The surface this binder covers is a mostly nonpolar patch on a DUF1488 family protein from Rhodospirillales. Leucine-rich helices form its center, and loops and polar side chains line its rim. The binder, a 64-residue minibinder, lays its first two helices across the patch.

Target sequence: MPHQKVTAVLLRFLGEAGIYFPDRDAIRFTALSGGDALDCFVTRSALEVIGCSQSDRPAALIARFQQNRALIELAATVKYQRSPAGSVIALEAGDLQDLSQDLTRRLTPSRPGKTFDMEG

Starting binder sequence: MEEVVKEVLRYIELYEKQYPGATLSQMEELVNQLAKLLKNVLDPEIVERVYRRVMDYVRRRFSQ

The two are predicted to dock like this:
Amino acid sequence: MPHQKVTAVLLRFLGEAGIYFPDRDAIRFTALSGGDALDCFVTRSALEVIGCSQSDRPAALIARFQQNRALIELAATVKYQRSPAGSVIALEAGDLQDLSQDLTRRLTPSRPGKTFDMEG
Amino acid sequence: MEEVVKEVLRYIELYEKQYPGATLSQMEELVNQLAKLLKNVLDPEIVERVYRRVMDYVRRRFSQ
């Protein structure tokens, strides 16, 4: 029997503007899992994966978070469902890269040294 | 490419379950954001094809 890891849990998000946390160099936002509050963070490096632009100021990071909120919240949900440990969800660049890899996993988005070839 | 479309749609359905009142515009924003993410790992032409297929689905599903 598969071990139960809260993988069926849906998160709700408050939708408030994020807050810059200097110690983490990240934007903090809040999720609710069945009424329990979870601290979520999305780092500068994670935001750069999404938008690929340099953001030097906290206000710019907050704006980028707000512009990509749906994707960031989805990524937080996916990470929580896969690793429901603790009460903190910290999105880093690798988490966004993992999400993009999951989306393309069946293609083996590798470059095996051949073109995408239509099987010709 | 069919597998990528299926995975994107699976995540769109997850988002829809989190926000049952999501509008078409909100769903379109999600599709745009997922396409931007895919551009990091797929050729632009492939991303465009995935985008069109997923956006067509979303627009049909939420146009009622």

Every structure and binding outcome here comes from computational prediction, and none is measured. Each mutant is built on the working design, the best so far, and compared with it. Mutations are always in the binder, and the residues they touch belong to the target.

We begin with Y11R/L37M. Binder Y11, on helix 1, lies against target L74, V78, L99 and L103, while L37, on helix 2, meets L71, L96, L99 and S100. The modeled pair appears to impair binding severely, and the complex has no reliable pose. A charge among leucines is a plausible cause, though either mutation could contribute.

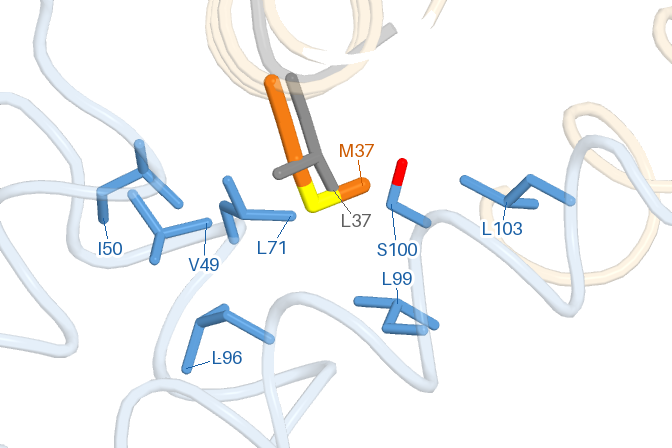
L37M near target L71, L96, L99 and S100, with the old side chain gray, the new one orange and target residues blue. Here and below, any dashes link polar atoms that lie close in one sampled model; the text follows the consensus of the predictions, so the two can differ.

Y11R/L34E/N40S changes the same tyrosine, along with L34, which touches target L71, and N40, which hydrogen-bonds to the backbone of V49. With these introduced, predicted affinity falls steeply. No dependable placement emerges, perhaps because two charged groups would have to shed water to sit on a nonpolar surface.

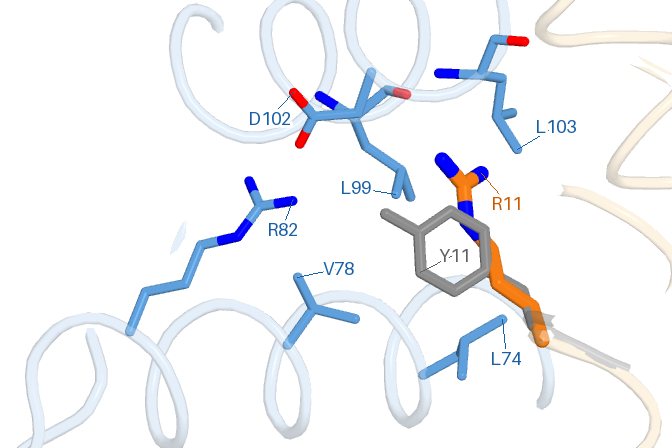
Y11R, laid onto the earlier design's pose, near target L74, V78, L99 and L103.

In E7I/L37F/N40D, the outgoing E7 rests on target L103, L37 sits among the leucines, and N40 bonds to the V49 backbone. Predicted binding seems far weaker than for the working design, and the pose is uncertain. Phenylalanine may be too bulky at 37, and aspartate lacks asparagine's side-chain hydrogen-bond donor.

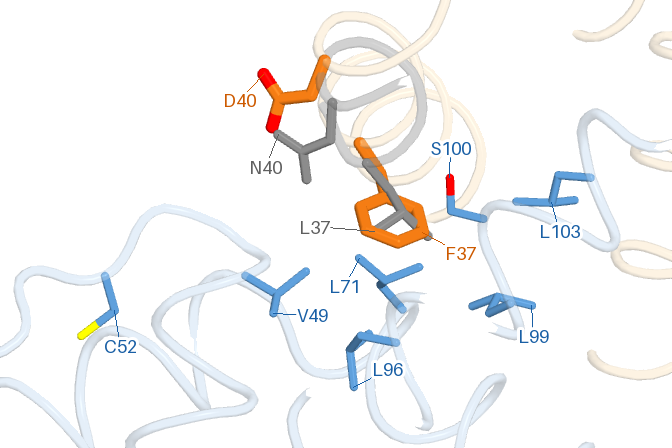
L37F and N40D with target V49, L71, L96, L99 and S100.

L14F/L30M/L42V alters L14 and L30, which touch target L74 and A70, and loop residue L42, which touches T104. The modeled combination appears to damage binding badly, leaving no trustworthy pose. All three remain hydrophobic, so shape may be the problem.

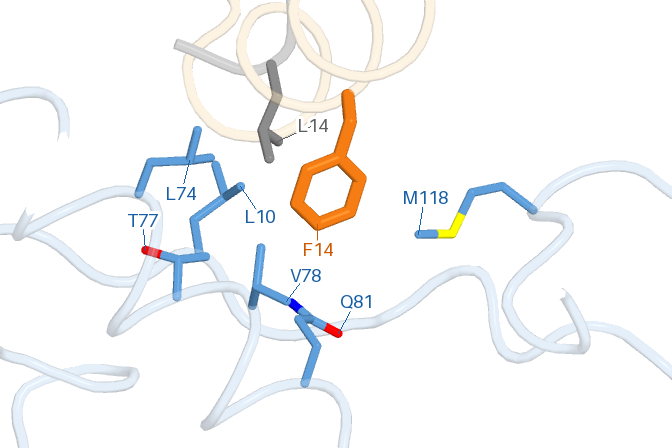
L14F near target L10, L74, T77 and V78.

R10G/D43P replaces a helix 1 residue and a loop residue, neither in lasting contact with the target. Predicted affinity holds about steady. The new residues also stay clear of the target, which probably explains the tolerance. The starting sequence remains the working design.

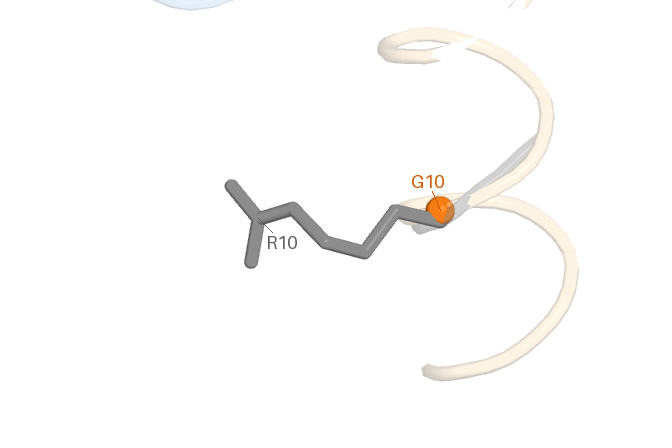
R10G, with no target residue near enough to draw.

E3K/V41L changes E3, which lies against target R106, and V41, which lies against S100. Computed binding seems much weaker, and the binder cannot be placed with confidence. Lysine may repel R106, or leucine may fit poorly near S100.

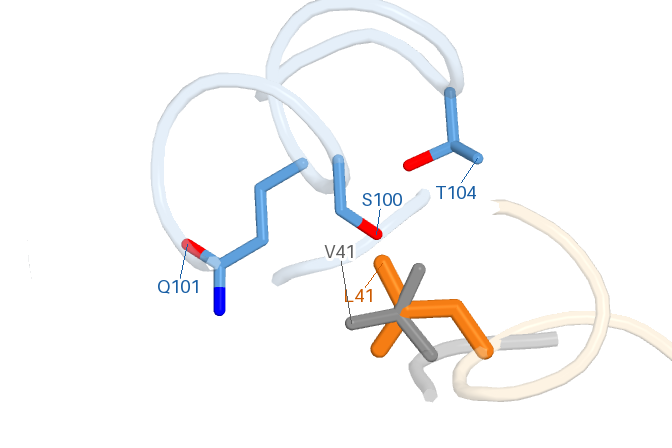
V41L beside target S100, Q101 and T104.

E7K/L30F replaces the binder's contacts with target L103 and A70, respectively. The modeled pair appears to impair binding greatly. Yet K7 keeps L103 and bonds to the D102 backbone, F30 reaches A70, L71 and L74, and binder Y11 gains a hydrogen bond to D102. Although binder V4 loses L107, the contacts do not explain so large a drop.

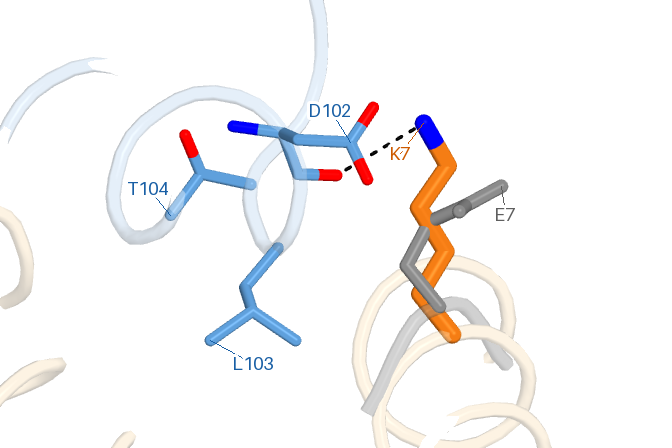
E7K beside target D102, L103 and T104.

L30I/Q33N changes L30, over target A70, and Q33, which touches N68 and L71 and hydrogen-bonds to the backbone of Q67 and L71. Predicted affinity falls sharply. I30 adds contact with L71 and L74, while the shorter N33 only touches L71. The lost hydrogen bonds or isoleucine's branching close to the backbone could be responsible.

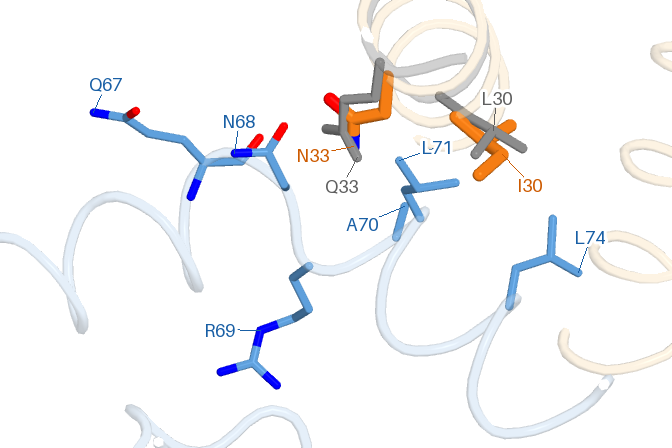
Q33N and L30I along target Q67 to L71 and L74.

K17Q/Q33E/L37A replaces K17, which leans on target L10, together with the backbone-bonding Q33 and the central L37. Predicted binding seems far below that of the working design, with no credible pose. Alanine probably leaves a hollow among the target's leucines, and glutamate brings a charge next to L71.

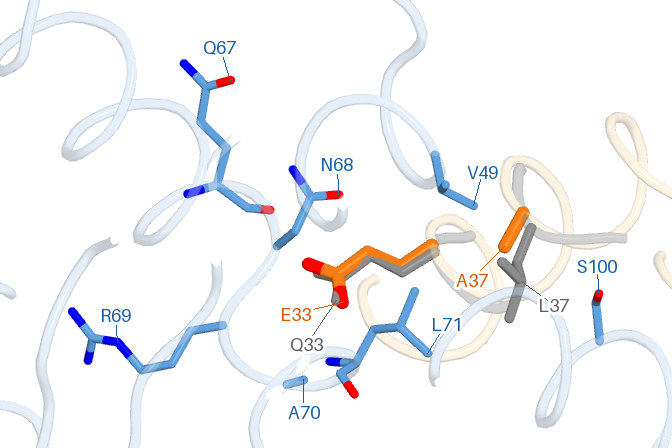
L37A and Q33E, laid onto the earlier design's pose, near target Q67, N68, L71 and S100.

E3Q/Y19I/L30M changes E3 at target R106, loop residue Y19, which hydrogen-bonds to E73, and L30 at A70. The modeled set appears to leave binding essentially unaffected and is not kept. Q3 still touches R106, I19 loses steady contact, and M30 adds L74. The E73 bond seems dispensable here, unless other gains offset its loss. Methionine at 30 is also unlikely to explain the L14F/L30M/L42V result alone.

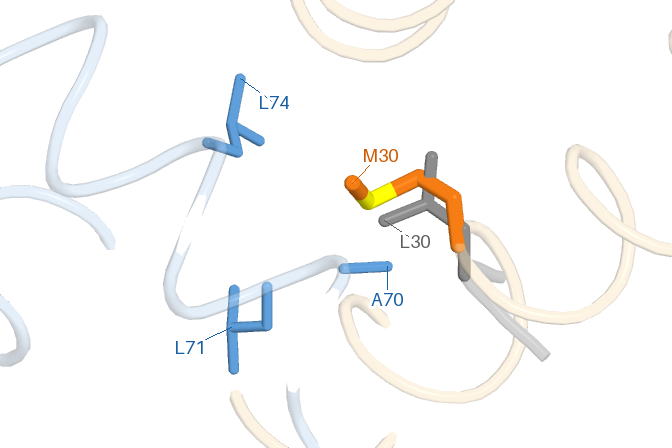
L30M with target A70, L71 and L74.

Q18T/Q33G removes two glutamines. Q18 touches target L10 and hydrogen-bonds to T77, while Q33 bonds to the Q67 and L71 backbone. With both replaced, predicted affinity stays about level, and the working design stands. T18 meets L11 and F13, G33 only grazes L71, and binder E29 gains a bond to the R69 backbone. The Q33 hydrogen bonds therefore look replaceable, which weakens them as the explanation for L30I/Q33N.

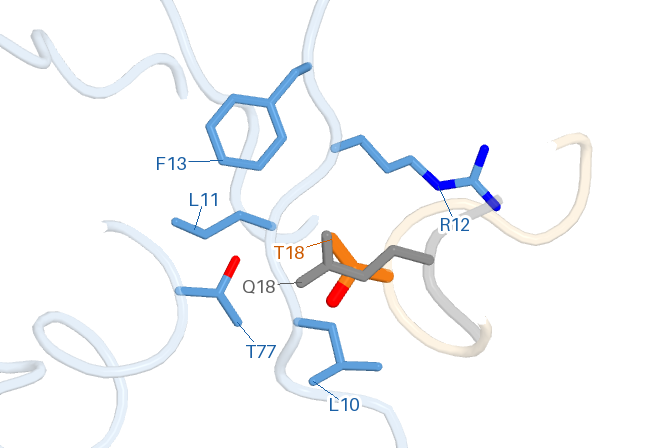
Q18T among target L10, L11, F13 and T77.

Y15M/L34F/L37I changes Y15 at target A70, L34 at L71, and L37 in the leucine cluster. Computed binding seems much lower, and no pose is dependable. These swaps are all hydrophobic, suggesting again that the center is sensitive to shape.

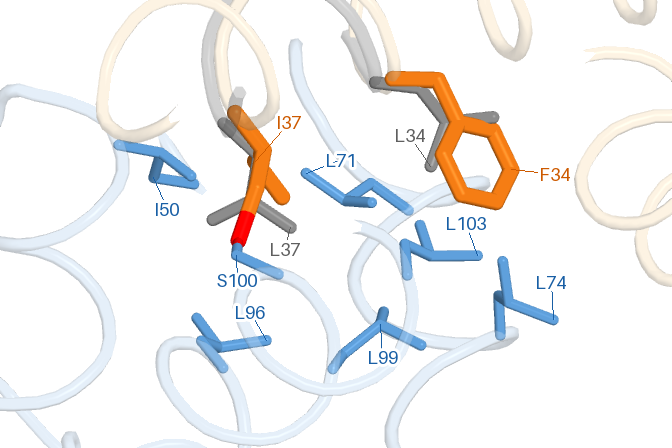
L37I and L34F with target L71, L74, L96, L99 and L103.

Y19K/K36N/V41R replaces Y19, bonded to target E73, K36, which only brushes I50, and V41, which rests on S100. The modeled set appears to enhance binding, and it becomes the working design. K19 forms a salt bridge with E73, N36 still brushes I50, and R41 extends across S100, Q101 and T104. Long, charged side chains plausibly suit the polar rim, though the gain belongs to the three mutations together.

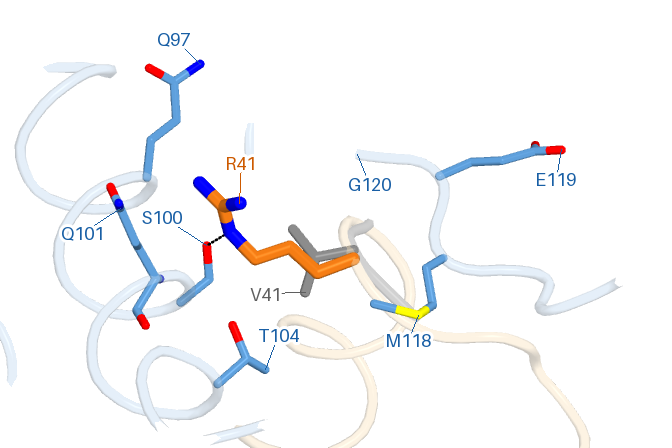
V41R near target S100, Q101 and T104.

E7A/K17E/L38A shortens E7 and L38, both on target L103, and reverses the charge of K17 beside L10. Predicted affinity falls. A7 and E17 keep their partners, but A38 leaves L103 and only skims S100 and T104, and the K19 salt bridge disappears. Thinner cover over L103 is a reasonable suspect, even though binder L34 now touches it.

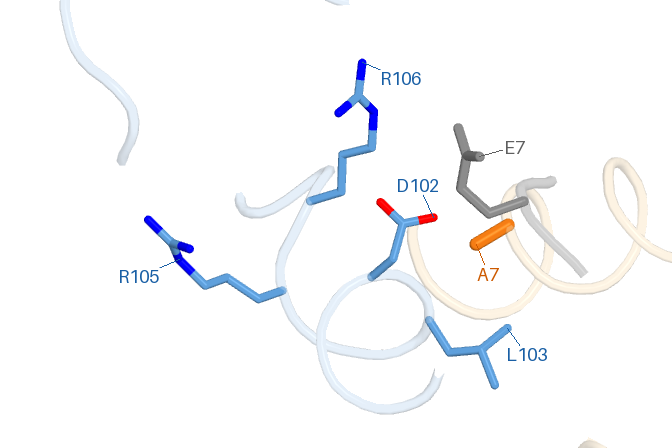
E7A near target D102, L103 and R106.

Q18M/N40L exchanges two amides. Q18 touches target L10 and hydrogen-bonds to T77 and the L11 backbone, while N40 bonds to the V49 backbone. Predicted binding seems stronger, and this mutant becomes the working design. M18 lies across F13, E73, L74 and T77, L40 meets V49 and S100, and binder L37 gains contact with L96 and a backbone hydrogen bond to S100. The added nonpolar packing apparently outweighs losing both amides' hydrogen bonds and the K19 salt bridge.

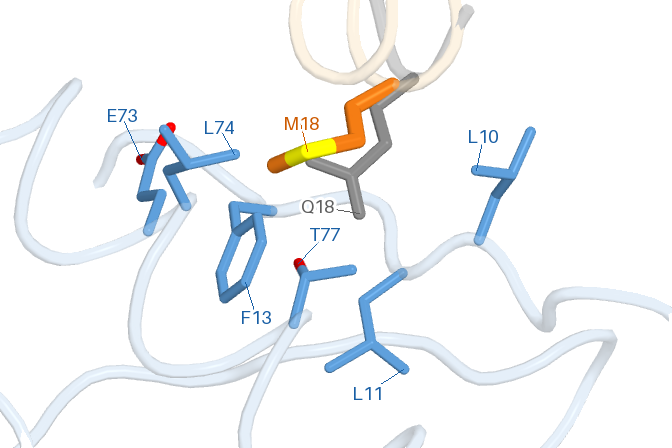
Q18M with target L10, F13, E73, L74 and T77.

K6R/M18Q/V54A changes K6, near the like charge of target R106, M18, spanning F13 to T77, and V54, on helix 3 with no steady contact. The modeled set appears to impair binding. Q18 returns to L10 and its T77 hydrogen bond, and binder L37 loses its bond to S100. Neither R6 nor A54 holds a contact, so the loss of methionine is the likeliest cause, although indirect effects remain possible.

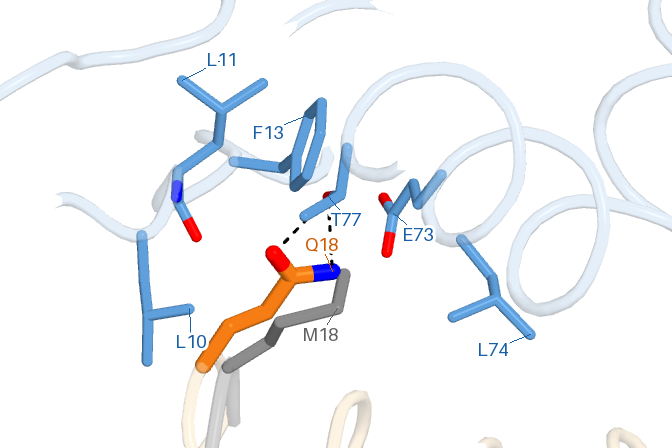
M18Q with target L10, F13, L74 and T77.

Y15V/L30I/L37M replaces Y15 and L30, both on target A70, and L37, which touches L71, L96, L99 and S100. With these introduced, predicted affinity drops. V15 shifts to L74 and I30 adds L71, but M37 misses L99 and binder L40 loses V49. The K19 salt bridge returns without rescuing the mutant, which suggests that central fit matters more.

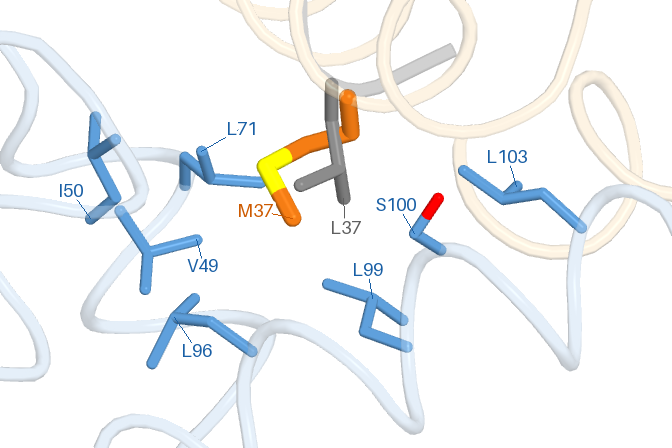
L37M among target V49, L71, L96, L99 and S100.

E3M/V4L/M18E changes E3 at target R106, V4, which lightly touches L103 and T104, and M18 at F13, E73, L74 and T77. Computed binding seems far weaker than for the working design. M3 and L4 keep similar contacts, though binder E7 loses L103. E18 hydrogen-bonds to T77 and the L11 backbone but gives up F13, E73 and L74. Lost packing and a negative charge in the vicinity of E73 may both contribute.

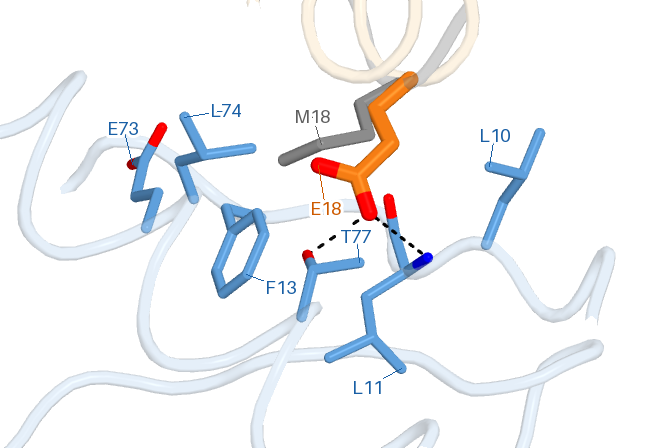
M18E with target L10, L11, F13, E73 and T77.

The best design overall carries Q18M/Y19K/K36N/N40L/V41R. It is predicted to bind far better than the start, and its interface is modeled with confidence.

Final binder sequence: MEEVVKEVLRYIELYEKMKPGATLSQMEELVNQLANLLKLRLDPEIVERVYRRVMDYVRRRFSQ

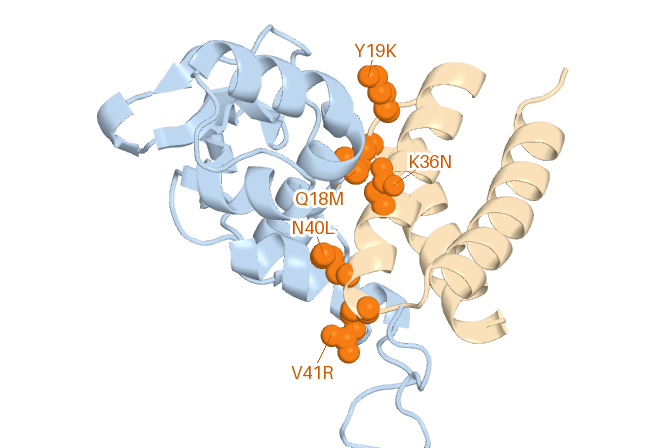
The final complex, with the target pale blue, the binder pale orange and side chains that differ from the start as orange spheres.

For this target, the predictions favor a closely fitted hydrophobic center. Binder Y11 covers target L74, V78, L99 and L103, and L37 sits among L71, L96, L99 and S100, supported by leucines at 14, 34 and 38. Every mutant that changes one of these is predicted to bind less well, although each carries other mutations too. Position 30 tolerates leucine or methionine, whereas isoleucine and phenylalanine appear only in less favored mutants.

Toward the edges, the predictions favor methionine at 18, over target F13 and L74, together with leucine at 40, against V49. Arginine at 41 suits the polar rim, touching S100 and Q101 and hydrogen-bonding to T104 in the final design. Lysine at 19 arrives with it, but its salt bridge to E73 looks optional, as do the hydrogen bonds of Q33. The predictions argue against charges in the leucine patch, shrinking or reshaping the central side chains, and glutamate at 18. They also caution against judging a design by added hydrogen bonds or contacts alone.